# Fitting a minibinder to a KTSC domain-containing protein

How does a small protein grip an exposed strand edge and a proline-rich loop at once? One calls for backbone hydrogen bonds, the other for nonpolar packing, and charged residues lie nearby. That was the problem posed by our target, a KTSC domain-containing protein from Weeksellaceae. Every structure and binding effect here was computed, and none was measured.

The target: MLNAQEIKLNDFKLIAYDIEAKNVSILSYSTLDKNGKLNVYLKRHKDTVFYSYQLTNEEVEKVNQLSFGKLQDFVVRKKLDKSTYYAGNRNYINFKVKNNNEKLCFIPPFMSSSFNDIIDLLKEKVYKQDDSARISEFEINFDQIKNDIQKQNEIDNYLPEKSLPPIRK

The starting binder: MKIKFKDFNKKAKEVKKKHPEIKDPIHAQIEAVLDSLKELNEDFLVEFKENKIIAKSDKEELIFELRKGGYKIV

This is the structural model for those sequences.
Amino acid sequence: MLNAQEIKLNDFKLIAYDIEAKNVSILSYSTLDKNGKLNVYLKRHKDTVFYSYQLTNEEVEKVNQLSFGKLQDFVVRKKLDKSTYYAGNRNYINFKVKNNNEKLCFIPPFMSSSFNDIIDLLKEKVYKQDDSARISEFEINFDQIKNDIQKQNEIDNYLPEKSLPPIRK
Amino acid sequence: MKIKFKDFNKKAKEVKKKHPEIKDPIHAQIEAVLDSLKELNEDFLVEFKENKIIAKSDKEELIFELRKGGYKIV
């Protein structure tokens, strides 16, 4: 018999996305329920797949550390070093803690190590592609999520643009 | 993780089609390399040196070298 810790983050979403102009493409979509069940949508080259993973009590405790402060407190930089470009996906995180709705568009190079340790735990499961964890599809309101990301992306407007590196003349 | 990059000529043509303002074929090749890196679902920091693109993540380092036929993975 397990004494399961409860996730303190309500309506948790972690989404990997790409954006071109204002067009958002969802690359992965993860939800986490109160019992620590992580449900994952992953867009692959030729298909889409769905997974479900159960977090351990230790993993739940680690994820709950996101409730200790505001998401903006985990942002430690807003600019890349000169001549450096980020070639990875953008991320959107959203959850409610008590009466606060926390939203953030981020990339890992701008975040604290403690935040990245938590996100890496979840991302490892997202990209694990464990065939034994496959589930049937679940409903995702893509139009709503894309709109939410578009709005938050305008608030977190310091993320590196997808635009080409500056070309020296 | 396995990367299947024979060359970037096809992707560079797609980049030029999508961005006709790009006149420099090397510029289109660079963008094709960057687009290909995004497909790996890793967080690459990328440096540009002379004839090389060096992409490093917490898992691997990829080096692309500019040759007569465009960028090739080294």

Each variant made swaps in the best binder so far, which we'll call the reference, and was compared with it.

## Thr47 and Leu73

First, a note on threonine in place of Glu47 and leucine in place of Ile73: predicted binding went up sharply. On the binder's first strand, Glu47 had only grazed the target's Ser83, whereas threonine packed against its Thr84. Position 73 made no lasting contact either way. Threonine's short, branched side chain suits strands, which may explain the gain, though neither swap was tried alone. Both entered the reference.

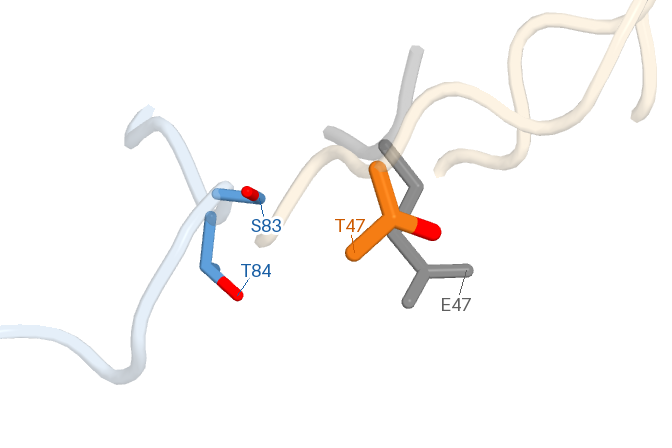
Threonine in place of Glu47 near target Ser83 and Thr84, with the old side chain gray, the new orange and target residues blue. Only one of the repeated predictions is pictured each time, with dashes for its possible hydrogen bonds; the text follows the consensus of the predictions, so the two can differ.

## Glu24 and Tyr38

With glutamate in place of Asp24 and tyrosine in place of Lys38, the modelled interaction suffered badly. Loop residue Asp24 had merely brushed target Arg168, but Lys38, on the second helix, had formed a salt bridge with target Asp18 and lain against Ala87 and Gly88. Losing that charge pair plausibly mattered, although the variant could not be placed reliably.

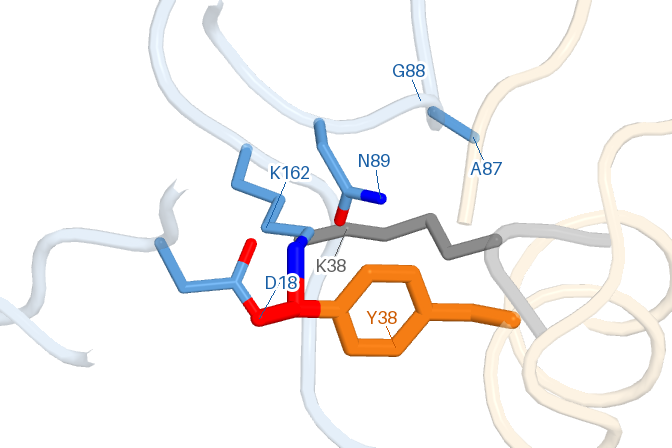
Tyrosine in place of Lys38, with target Asp18, Ala87 and Gly88.

## Asn7 and Lys31

Here we examine asparagine in place of Asp7 and lysine in place of Glu31. Predicted binding was essentially unaffected. Position 7 had no steady partner, and helix position 31 lost its packing on target Leu164, suggesting that this contact counted for little. The reference stood.

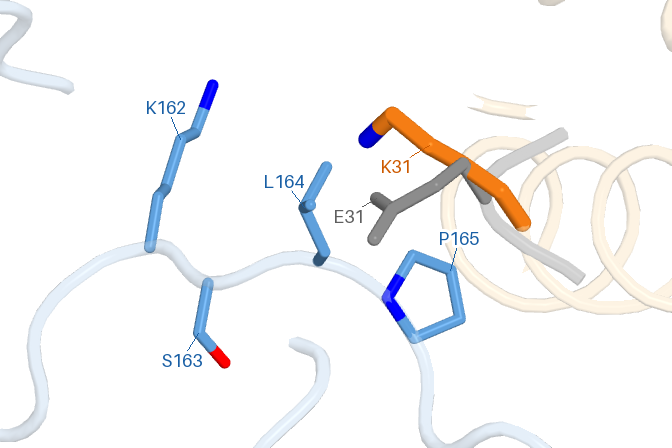
Lysine in place of Glu31, with target Lys162 through Pro165.

## Ser39 and Tyr42

Let's talk about serine in place of Glu39 and tyrosine in place of Glu42. They hurt predicted binding. Position 39 gave up a faint contact with target His45, while position 42 still skimmed target Ala87 and Gly88. The cost may have been indirect, since binder Lys38 and Phe44 stopped packing on target Ala87, as did binder Val46 on target Tyr85.

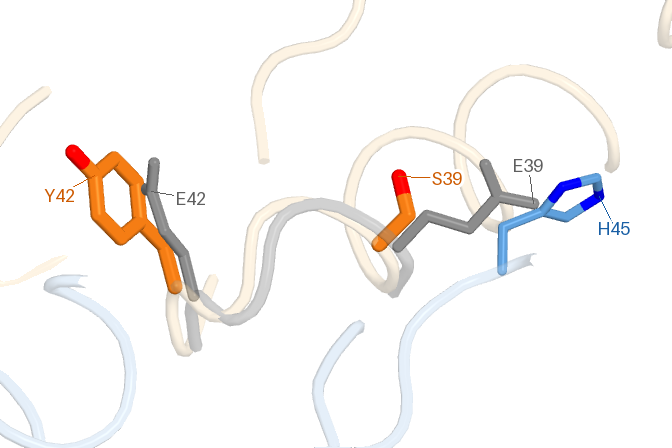
Tyrosine in place of Glu42 and serine in place of Glu39, with target His45.

## Asn4 and Arg31

With asparagine in place of Lys4 and arginine in place of Glu31, the target was predicted to find the binder much the same partner. Position 4 stayed off the interface. Arg31 traded packing on target Leu164 for glancing contacts with Lys162 and Pro165, and binder Phe44 lost its packing on target Ala87. Position 31 again seemed tolerant of charge reversal. Neither swap was kept.

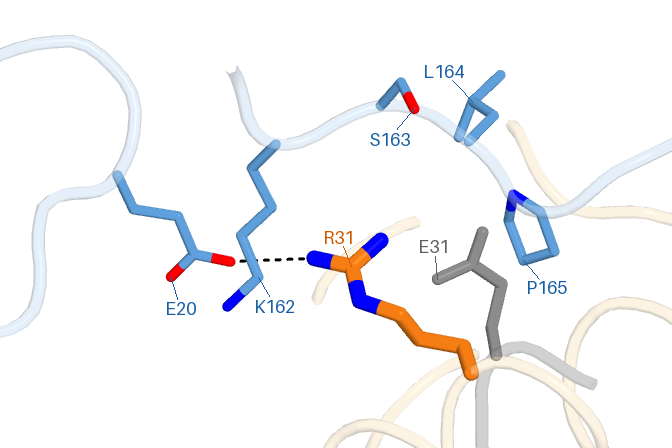
Arginine in place of Glu31, with target Lys162, Leu164 and Pro165.

## Lys39 and Gly41

A note on lysine in place of Glu39 and glycine in place of Asn41: computed binding went down steeply. Loop residue Asn41 had rested against target Tyr127, and glycine left no side chain to do so. Position 39 also lost its light touch on target His45. Either swap could have been responsible.

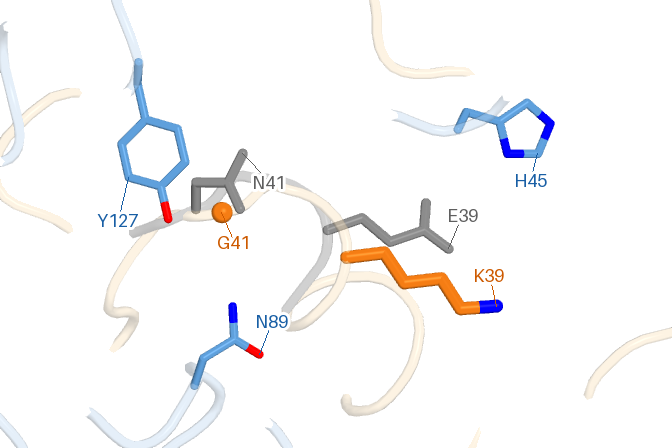
Glycine in place of Asn41 and lysine in place of Glu39, with target His45, Asn89 and Tyr127.

## Tyr37 and Tyr45

With tyrosine in place of both Leu37 and Leu45, the predicted interaction suffered greatly. Leu37 had reached from the helix to target Ala87, and Leu45 from the strand to target Thr84 and Pro109. The larger rings may not have fitted, but no trustworthy model of the complex emerged to show it.

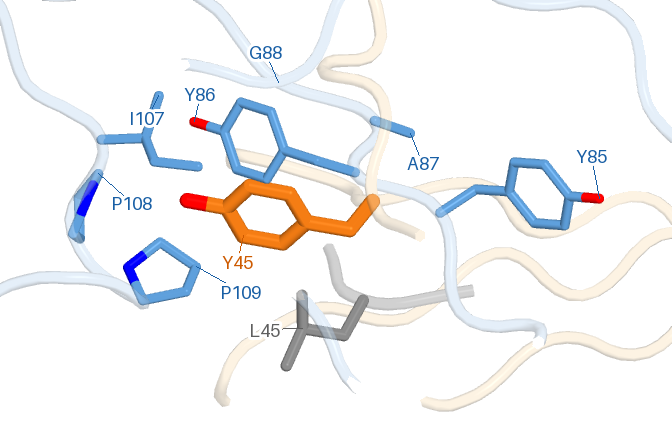
Tyrosine in place of Leu45, laid onto the reference's pose near target Tyr86, Pro108 and Pro109.

## Lys31 and Gly43

Next came lysine in place of Glu31 and glycine in place of Asp43. Predicted binding was enhanced, and this variant became the reference. Position 31 still packed on target Leu164. Asp43 had hydrogen-bonded to target Tyr86 and packed against it and Pro108, whereas glycine only skimmed that surface. Binder Lys38 gained packing on target Asn89, while it and Phe44 lost theirs on target Ala87.

These contacts hardly explain a gain. Since Lys31 had appeared in a neutral variant, glycine seems the likelier cause, perhaps by easing the turn into the first strand.

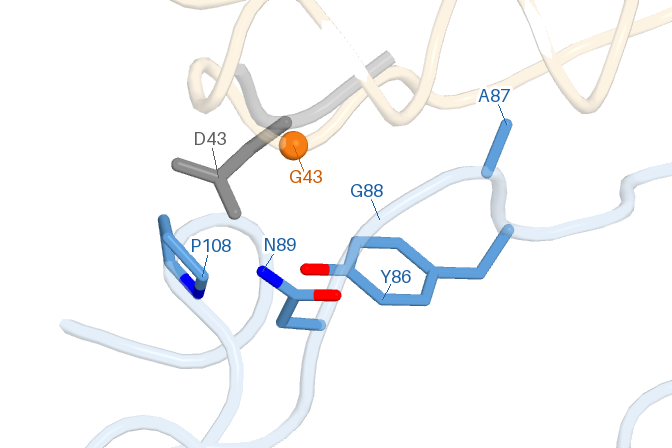
Glycine in place of Asp43, with target Tyr86, Ala87 and Pro108.

## Tyr27 and Ala50

Let's turn to tyrosine in place of His27 and alanine in place of Glu50. They didn't appreciably change predicted binding. On the second helix, tyrosine kept histidine's packing on target Leu164 and Ile167 and its hydrogen bond to the Pro165 backbone, and added packing on Pro165 and Pro166. Position 50 lost a faint contact with target Lys169, and binder Ile22 left target Leu164, possibly offsetting any benefit. The reference stood.

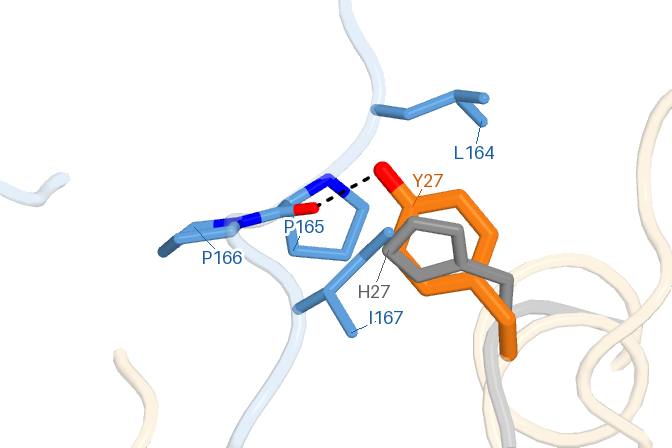
Tyrosine in place of His27, with target Leu164 through Ile167.

## Val22 and Leu59

Given valine in place of Ile22 and leucine in place of Lys59, the target was expected to find a roughly unchanged partner. The shorter valine no longer reached target Leu164, and leucine dropped lysine's marginal contact with target Asp120. Both loop contacts appeared dispensable, and neither swap was retained.

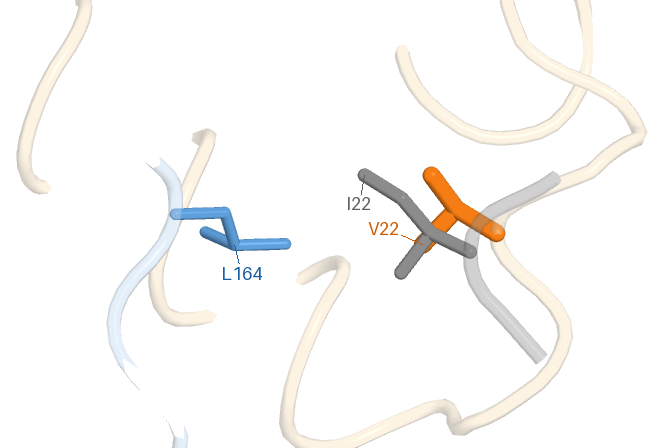
Valine in place of Ile22, with target Leu164.

## Ser44 and Leu58

A note on serine in place of Phe44 and leucine in place of Asp58: modelled binding went down. Serine preserved the backbone hydrogen bond with target Ala87. Leucine removed a negative charge near target Asp120 and packed on Pro108 and Asn116, while binder Lys59 gained a salt bridge to target Glu124. However, binder Ile22 and Phe48 lost their packing on target Leu164 and Pro165, respectively. Perhaps the Phe44 ring had supported the binder's own fold, but the contacts don't settle it.

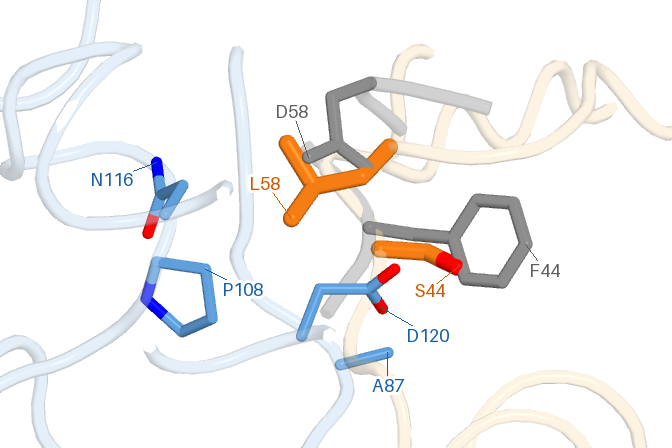
Serine in place of Phe44 and leucine in place of Asp58, with target Ala87, Pro108, Asn116 and Asp120.

## Asn27 and Gly41

With asparagine in place of His27 and glycine in place of Asn41, the computed interaction suffered. Asn27 only grazed target Pro166, giving up histidine's packing and hydrogen bond, and Gly41 scarcely reached target Tyr127. New packing between binder Lys59 and target Asp120 apparently did not compensate. Both variants carrying Gly41 thus fell behind, though neither isolated it.

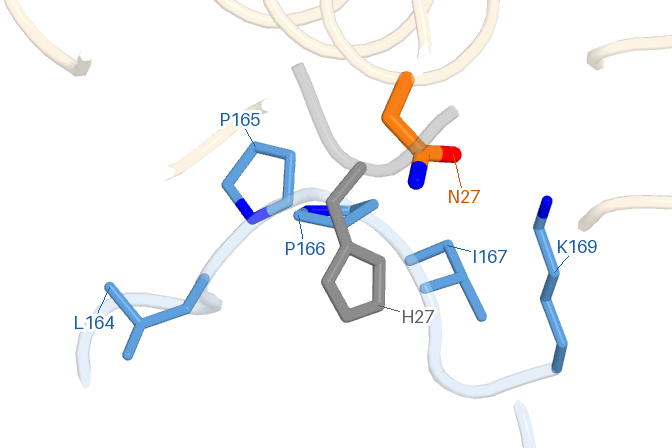
Asparagine in place of His27, with target Leu164 through Ile167.

## Tyr38 and Pro46

Here we consider tyrosine in place of Lys38 and proline in place of Val46. Predicted binding was greatly diminished. Tyrosine hydrogen-bonded to the target's Tyr86 backbone and packed widely around it, but the salt bridge to target Asp18 disappeared. Proline kept a backbone hydrogen bond with target Tyr85 and packed on it and Ala87. Binder Leu37 left target Ala87, and binder Asn41 shifted from target Tyr127 to Asn89. The lost charge pair, or proline's poor fit in strands, may have outweighed the added contacts.

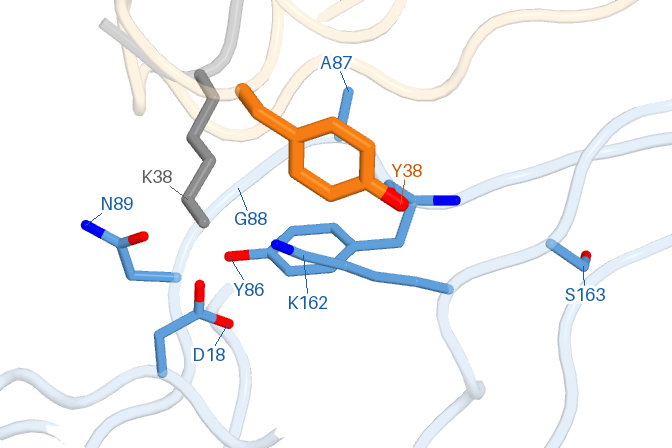
Tyrosine in place of Lys38, with target Asp18, Tyr86 and Lys162.

## Phe46 and Leu48

Let's talk about phenylalanine in place of Val46 and leucine in place of Phe48. They hurt modelled binding. Phe46 retained the backbone bond to target Tyr85 and packed on Tyr85, Tyr86, Ala87 and Pro165. Leu48 still met target Pro165 but lost Tyr85. Apparently a ring at position 46 could not stand in for one at 48.

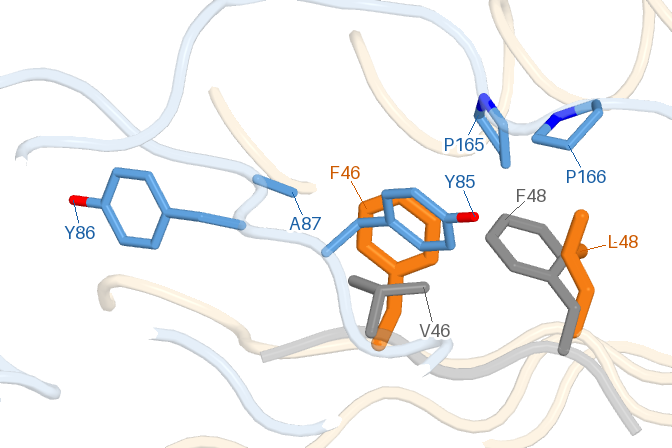
Phenylalanine in place of Val46 and leucine in place of Phe48, with target Tyr85 and Pro165.

## Phe45 and Arg50

Given phenylalanine in place of Leu45 and arginine in place of Glu50, the target was predicted to find a far looser partner. Phenylalanine kept the packing on target Thr84 and Pro109 and added Leu80, while arginine lost a slight contact with target Lys169. That leaves the large drop unexplained, although both variants with a ring at position 45 fared badly.

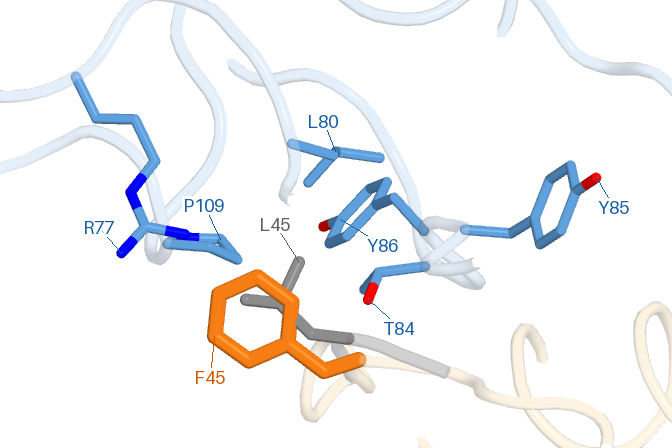
Phenylalanine in place of Leu45, with target Leu80, Thr84 and Pro109.

## Trp26 and Asp44

With tryptophan in place of Ile26 and aspartate in place of Phe44, the predicted interaction suffered severely. Ile26 had leaned from the helix onto target Ile167, and Phe44 had paired its backbone with target Ala87. The variant found no dependable binding position. Tryptophan may have been too bulky, or aspartate may have unsettled the strand.

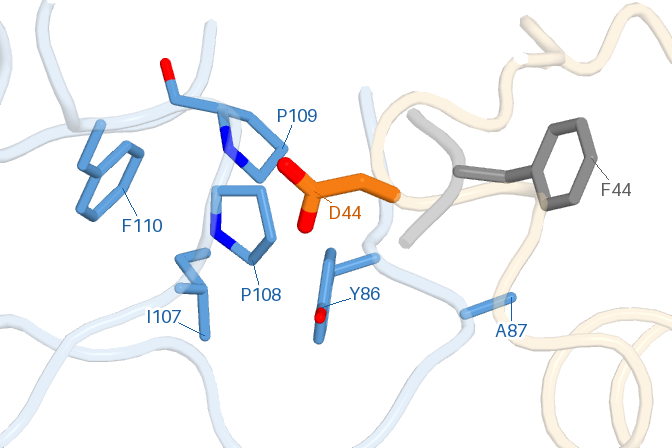
Aspartate in place of Phe44, laid onto the reference's pose near target Tyr86, Ala87 and Pro108.

## The design and its interface

The best design overall carried Lys31, Gly43, Thr47 and Leu73. It was predicted to bind far better than the start, through a confidently modelled interface.

Its sequence: MKIKFKDFNKKAKEVKKKHPEIKDPIHAQIKAVLDSLKELNEGFLVTFKENKIIAKSDKEELIFELRKGGYKLV

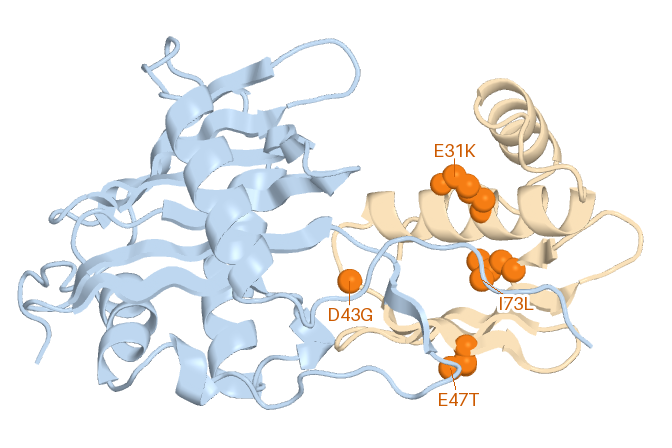
The final complex, with the target pale blue, the binder pale orange and side chains that differ from the start as orange spheres.

So what did this target want? The predictions favored a binder strand whose positions 44 and 46 paired with the backbone of target Ala87 and Tyr85. Along that stretch they favored glycine at 43, phenylalanine at 44 and 48, leucine at 45, and small branched residues at 46 and 47. Elsewhere, they favored lysine at 38 for target Asp18, asparagine at 41 for target Tyr127, aliphatic side chains at 26 and 37, and a hydrogen-bonding ring at 27 against the target's proline-rich loop.

Because swaps came in pairs, blame remains tentative. Still, the predictions argued against aromatic rings at 26, 37, 38, 42, 45 and 46, glycine at 41, small polar residues at 44, and proline in the pairing strand.